# Fitting a nanobody to toluene 4-monooxygenase protein C

How does a binder grip a surface that is crowded with carboxylates, yet also exposes strand backbone and a few valines? Toluene 4-monooxygenase protein C poses this problem to a nanobody. All structures and outcomes here are computed estimates of the interface, and none has been checked by experiment.

Target sequence: MHEVTMNFQKVSTLDELWEGDMAEVEVDGHVIVLVRPEGGAPRAFQGICPHQDIPLAEGKFDGRVLMCRAHQWTFDANTGKGINPGGCRLAEYAVKVDGDDILIAVEGVEPLFANC

Starting nanobody: EVQLVESGGGVVQPGGSLRLSCAASGFTSSIGSMYWYRQAAGIERELIASILSRGSTDYVDSVKGRFTISRDNSENTMYLQMNSLRAEDTGLYYCAKQRITVRFASGRERVSLYWGQGTLVTVSS

A model of the two together, with the target as the first chain:
């Protein structure tokens, strides 16, 4: 039986990342898009679009929908699931909020790519 | 926890060679971007070589053509091959590994690194 130790590392704070904002985060070589949905807790997803090698943080985020700038693929930031195309999803990293601190653990997560 | 352990430092004559190693442990992903810094007495620590996650390398001008950075991902180890050593290369050599980078829409950026303890290289007759 393998143990997976989650090493949560502080990347930001709730004071720095407002509702409706996003940031590009790299933690130990993992490229991550950190979002704060309106009315929701911060979420961390793979930072590279599953379609092409395009950083998602260069796209748009309206507080609910994350859109890649290249071919305008869209994802629901509350679930990581594709909206258009609907069959895709983003890999998600564990996020913890401790007081004002936003922490991410990257263990065991690999970005998803391929035909959705 | 991430740990970086340098080795391979020592005393060598001008024109000689040394190979430094940096063994990285305590992470669950690939080894990622890594760096060599050096610090001579009375001088700030300077970046001298880098190897990025995707394998591209860069060097400060004073070591180009003499030093080669490389990485063995299967052993989680970075190397610095130092040839044609000069007295001015004397110093404490540190390995560093990318830890966290955050870039906000404003363009503001924060970067942090993991550091090793250093290994001493002395170039003298």
């Amino acid at each position: 039986m393998h143990e997976v130790t989650m090493n949560f590392q502080k990347v930001s704070t709730l004071d720095e990342l407002w509702e409706g904002d996003m940031a590009e985060v790299e933690v130990d070589g993992h490229v991550i898009v950190l979002v704060r949905p309106e009315g929701g807790a911060p979420r961390a997803f793979q930072g590279i679009c599953p379609h092409q090698d395009i950083p998602l943080a260069e796209g748009k985020f309206d507080g609910r929908v994350l859109m890649c700038r290249a071919h305008q693929w869209t994802f629901d930031a509350n679930t990581g699931k594709g909206i258009n195309p609907g069959g895709c999803r983003l890999a998600e990293y564990a996020v913890k909020v401790d007081g004002d601190d936003i922490l991410i653990a990257v263990e065991g997560v690999e970005p998803l790519f391929a035909n959705c | 926890e991430v740990q970086l352990v340098e080795s391979g430092g020592g005393v060598v004559q001008p024109g000689g060679s040394l190979r430094l190693s940096c063994a990285a442990s305590g992470f669950t992903s690939s080894i990622g971007s890594m760096y060599w810094y050096r610090q001579a007495a009375g001088i700030e620590r300077e970046l001298i070589a880098s190897i990025l996650s995707r394998g591209s390398t860069d060097y400060v001008d004073s070591v180009k053509g003499r030093f080669t950075i490389s990485r063995d991902n299967s052993e989680n180890t970075m190397y610095l091959q130092m040839n044609s050593l000069r007295a001015e290369d004397t110093g404490l050599y540190y390995c560093a590994k990318q830890r966290i980078t955050v870039r906000f829409a404003s363009g503001r950026e924060r970067v942090s690194l993991y550091w090793g303890q250093g290994t001493l290289v002395t170039v003298s007759s």

Numbering runs sequentially along each chain, without an antibody scheme. In the starting design, which is the first lead, CDR3 residues R99, T101 and R103 pair backbone to backbone with target D28, E26 and E24. Each variant is built on the current lead and compared with it.

## Variant 1

Is F104K predicted to strengthen or weaken the complex? It weakens it.

In CDR3, F104 rests against target E16 and A23. With lysine there, no reliable binding pose emerges. Despite the nearby acid, this position probably prefers a nonpolar side chain to a charge.

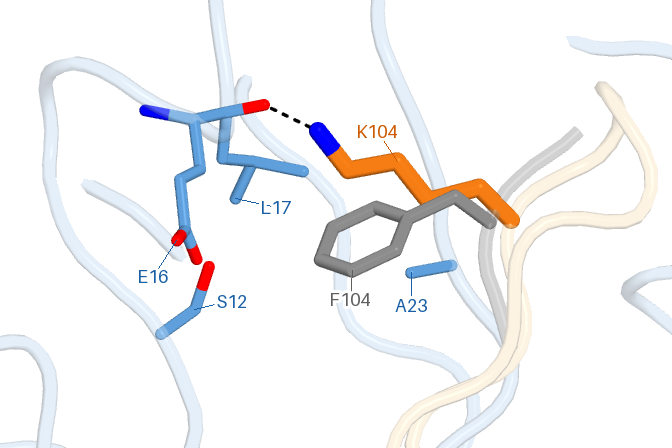
F104K near target S12, E16, L17 and A23, with the old side chain gray, the new one orange and target residues blue. Dashes in these pictures mark polar contacts in a single prediction; the description keeps to bonds found in a majority of the models.

## Variant 2

Should I100N + R103K bind more tightly or more loosely than the current lead? Far more loosely, by prediction.

I100 nestles against target Q9, V11 and V27, while R103 forms a salt bridge with target E24. The variant cannot be placed with confidence. A polar amide among valines is a plausible cause, though this pair does not separate the replacements.

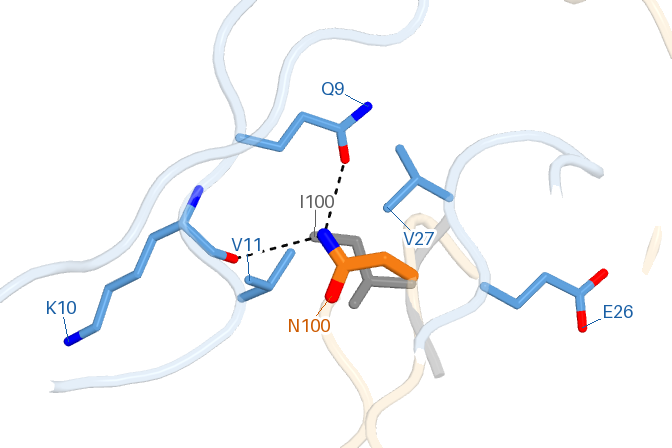
I100N beside target Q9, V11 and V27.

## Variant 3

Is S29M + I100Y worse at binding than the current lead? Yes, it is predicted to be worse.

Methionine lacks the hydroxyl of S29, a CDR1 residue that hydrogen-bonds to the target's D28 backbone. Tyrosine may also fit the valine patch less neatly than isoleucine. The pose is uncertain, so either could contribute.

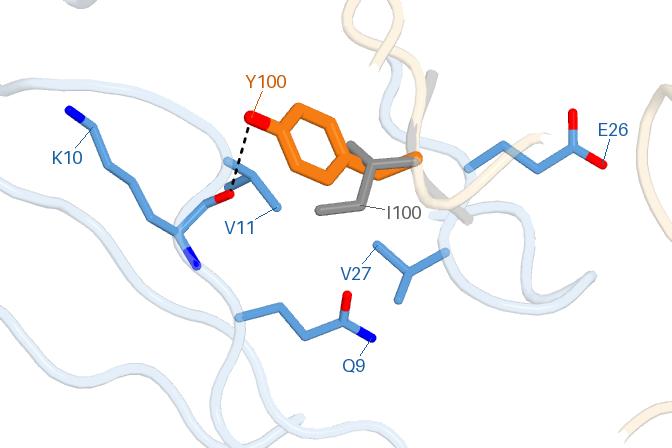
I100Y beside target Q9, V11 and V27.

## Variant 4

Is predicted binding worse or better with S30G + A105R? Better, and this becomes the current lead.

A105 only grazes target M22. R105 lies against it, forms a salt bridge with target D21 and hydrogen-bonds to the target's G20 backbone. In CDR1, glycine gives up serine's faint contact with target D28. Arginine's reach and charge suit this acidic spot, but the gain belongs to the pair.

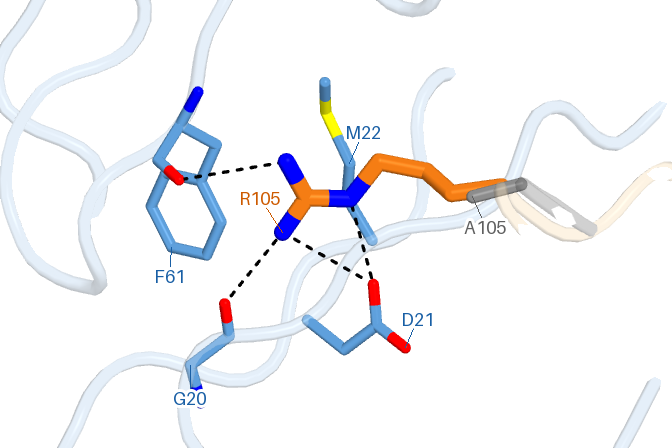
A105R near target G20, D21, M22 and F61.

## Variant 5

Does S29T strengthen or weaken the modelled complex? It does neither, so the lead stands.

Threonine keeps both the hydroxyl and the hydrogen bond to the target's D28 backbone. Its extra methyl group appears to matter little.

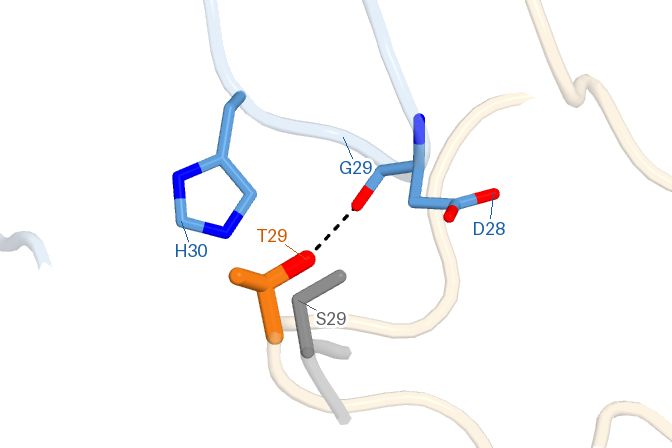
S29T near target D28, G29 and H30.

## Variant 6

Is R99K expected to bind more tightly or more loosely? Neither; it binds about as well.

Lysine loses arginine's hydrogen bond to target Q9 but retains the backbone pairing with target D28. The bond to Q9 therefore seems dispensable.

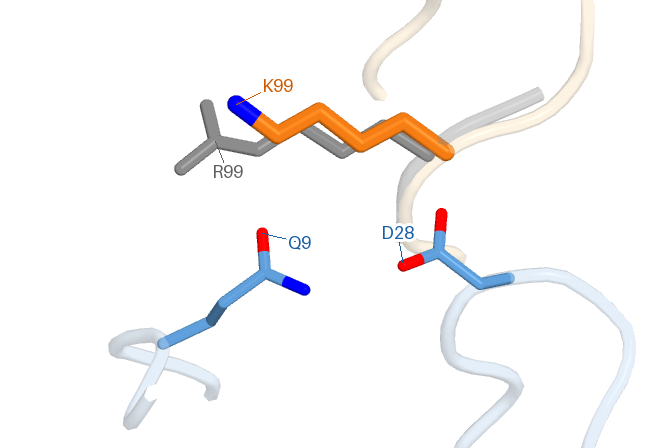
R99K beside target Q9 and D28.

## Variant 7

Is R99I + T101P worse at binding than the current lead? Yes, far worse in the prediction.

Both original residues pair with the target's backbone, at D28 and E26, and the variant has no dependable pose. Proline lacks an amide hydrogen and restricts the chain, so it could break this pairing. Isoleucine, whose side chain cannot hydrogen-bond to target Q9, may share the blame.

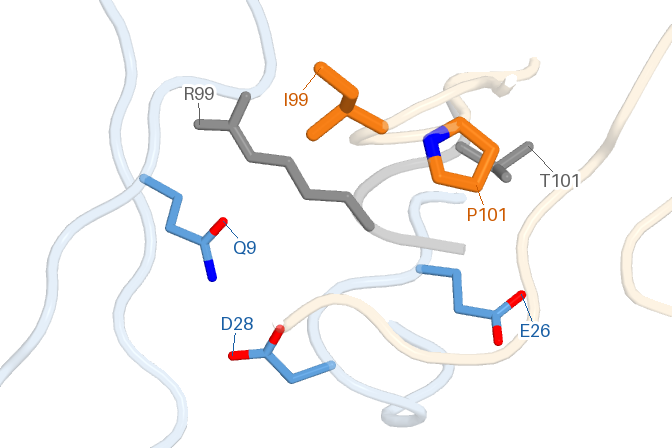
R99I + T101P near target Q9, E26 and D28.

## Variant 8

Is computed binding worse or better with V102N? Far worse.

V102 sits against target V11 and V25, and this replacement alone leaves the pose in doubt. Asparagine is similar in size, so polarity is the likely problem: its amide would shed water without finding partners among the valine side chains.

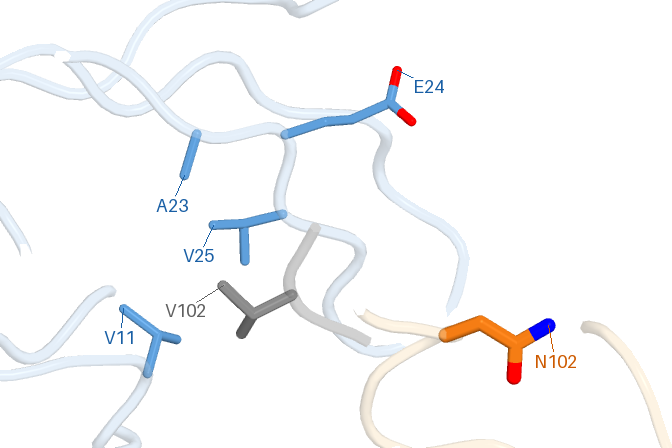
V102N laid onto the earlier design's pose, near target V11, A23, E24 and V25.

## Variant 9

Should R103K alone bind more tightly or more loosely? Neither; predicted binding is about the same.

The salt bridge to target E24 disappears, while the backbone bond to that residue survives. This tolerance points to I100N as the main trouble in variant 2, although the lead has since changed.

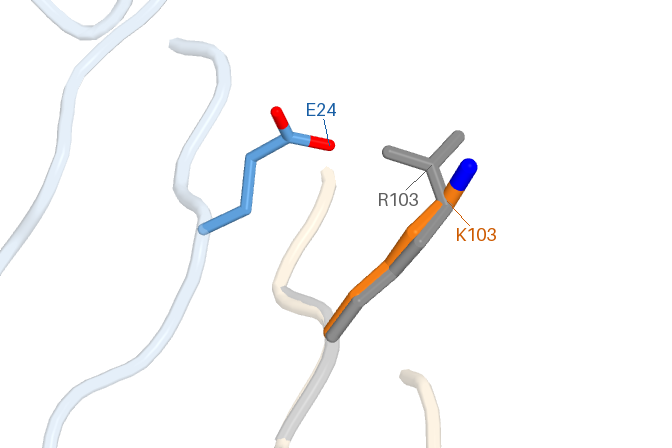
R103K beside target E24.

## Variant 10

Is S29K + R99K predicted to bind worse than the current lead? No, they are comparable.

K29 exchanges serine's bond to target D28 for contact with target G29 and H30 and a salt bridge to target E110. K99 again keeps only its backbone bond. The gains and losses may balance, or may each be small.

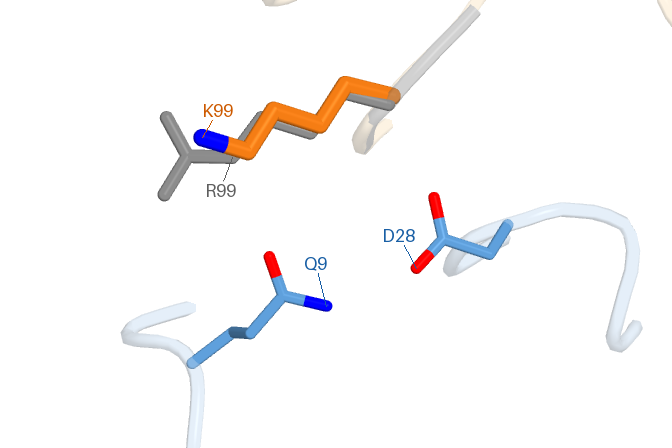
R99K beside target Q9 and D28.

## Variant 11

Is predicted binding worse or better with Q98E? Neither; it is essentially unchanged.

Q98 leans on target E26 and hydrogen-bonds to its backbone. E98 brings a like charge close to that acid, but bonds to the backbone of target D28 and G29. Elsewhere, binder S33 bonds to target E26 and binder S29 meets target H30, while binder Y114 loses a bond to target D28. The new contacts may offset the repulsion.

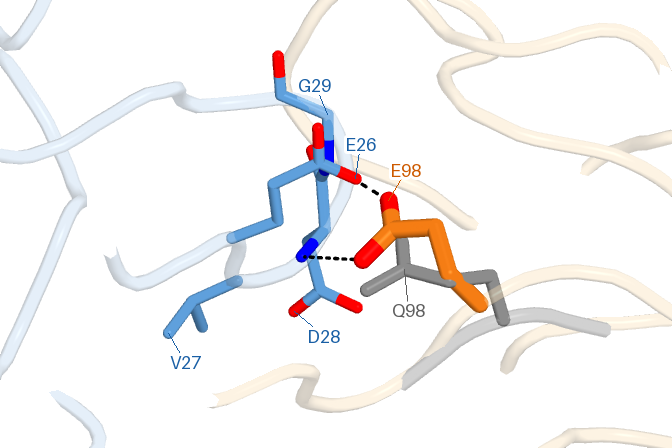
Q98E near target E26, V27, D28 and G29.

## Variant 12

Does S29K + I100Y strengthen or weaken the modelled complex? It weakens it.

Y100 still contacts target V11 and V27, but no longer Q9. K29 rests on target D28 and H30 without serine's hydrogen bond. Binder T28 gains a bond to target D28, and binder Y114 loses one. Since S29K is tolerated in variant 10, the bulky tyrosine is the likelier cause.

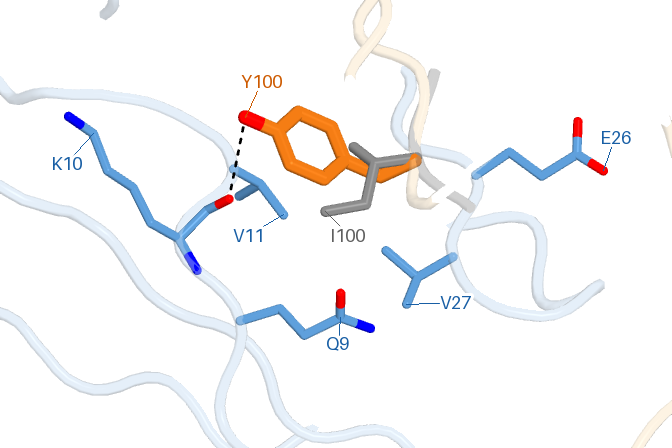
I100Y beside target Q9, V11 and V27.

## Variant 13

Is R103K + R110K expected to bind more tightly or more loosely? Neither; it roughly matches the current lead.

K103 keeps its backbone bond to target E24 but loses the salt bridge. K110 keeps the salt bridge to target E16 but loses the bond to the target's V11 backbone. Binder S53 gains a bond to target E26. A positive charge may be enough at position 110.

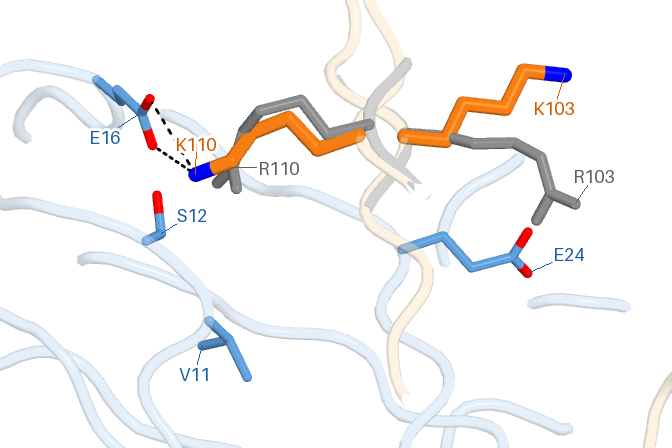
R103K + R110K near target V11, S12, E16 and E24.

## Variant 14

Is Q98L + F104L worse at binding than the current lead? No, it is predicted to be better, and both replacements carry forward.

L98 gives up glutamine's hydrogen bond and only brushes target E26. L104 stays against target E16 but leaves A23, and binder R105 loses its bond to target G20. These contacts do not explain the gain, and neither leucine can be credited separately.

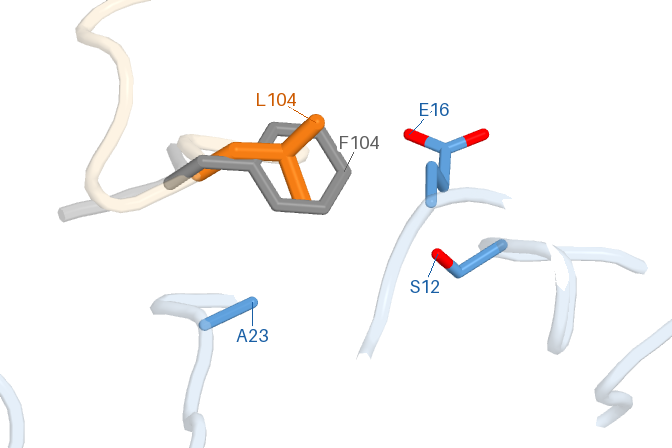
F104L near target S12, E16 and A23.

## Variant 15

Is computed binding worse or better with L104H + R110Q? Worse.

In the lead, L104 presses on target E16, while R110 forms a salt bridge with it and bonds to the target's V11 backbone. Both new residues scarcely reach E16, and the binder shifts. Losing nonpolar contact and charge together probably loosens this end of CDR3.

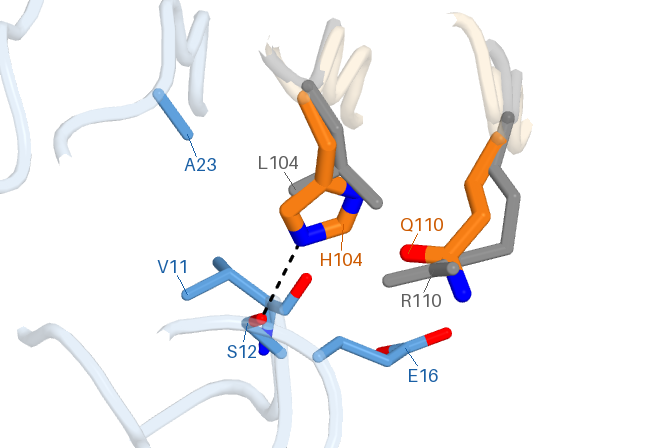
L104H + R110Q near target V11, S12, E16 and A23.

## Variant 16

Is S29H + R99Y predicted to strengthen or weaken the complex? It weakens it.

H29 trades serine's bond to target D28 for contact with target G29 and H30, including a hydrogen bond to H30. Y99 preserves the bonds to target Q9 and D28 and also lies against Q9. The contacts offer no clear reason for the decline.

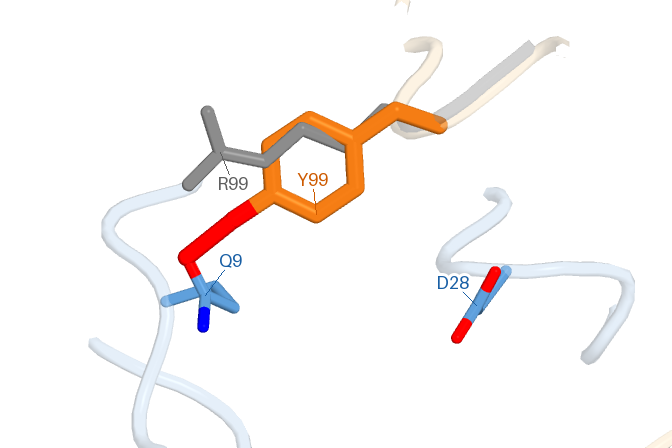
R99Y beside target Q9 and D28.

## Variant 17

Should T101L + R105A bind more tightly or more loosely? Neither; the predictions are comparable, and the lead stands.

L101 maintains the backbone pairing with target E26. A105 loses the salt bridge to target D21 and merely skims D21 and M22. Meanwhile, binder S29, S53 and R54 gain contacts with target H30, E26 and P55, respectively. Either the other changes compensate, or R105 matters less than its contacts suggest.

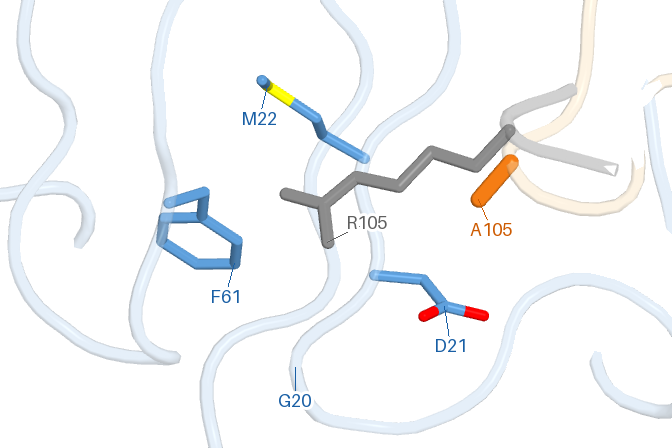
R105A near target G20, D21, M22 and F61.

## Variant 18

Is predicted binding worse or better with G32A? Better, making this the current lead.

In CDR1, G32 has no lasting target contact, whereas alanine lightly touches target E26, D28 and G29. R54 in CDR2 gains a salt bridge to target D53, while binder S29 loses its bond to target D28. The methyl group may fill a small gap or steady the loop.

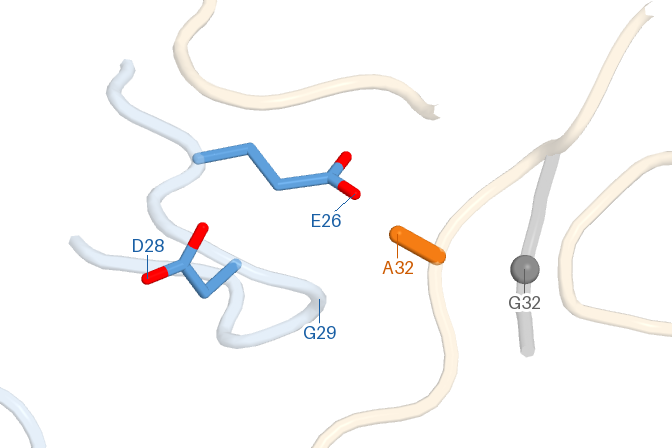
G32A near target E26, D28 and G29.

## What this target wants from a binder

The best design overall is variant 18, which carries S30G + G32A + Q98L + F104L + A105R. Its interface is confidently modelled, and its predicted binding is far better than the starting design's.

Final nanobody: EVQLVESGGGVVQPGGSLRLSCAASGFTSGIASMYWYRQAAGIERELIASILSRGSTDYVDSVKGRFTISRDNSENTMYLQMNSLRAEDTGLYYCAKLRITVRLRSGRERVSLYWGQGTLVTVSS

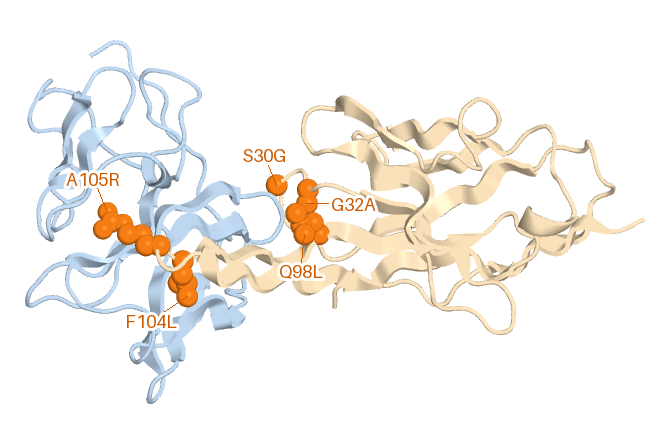
The final complex, with the target pale blue, the binder pale orange and side chains that differ from the start as orange spheres.

The predictions favor a CDR3 that runs alongside the target's strand, pairing positions 99, 101 and 103 with target D28, E26 and E24. Because these bonds use the backbone, the side chains have some freedom: lysine is tolerated at 99 and 103, as is leucine at 101 alongside R105A. Between them, binder I100 and V102 supply the branched, nonpolar side chains that suit target V11, V25 and V27.

Around target E16, the favored designs have a nonpolar residue at binder position 104 and positive charges at 108 and 110, though 108 is never varied. Alanine is preferred to glycine at 32. G30 with R105, and L98 with L104, are supported only as pairs.

The predictions argue most directly against a polar amide at 102. Paired replacements also warn against asparagine or tyrosine at 100, R99I + T101P, L104H + R110Q and S29H + R99Y. Even on this acidic target, positive charge is no substitute for fit: lysine at 104 lowers predicted binding, while several salt bridges come and go with little effect.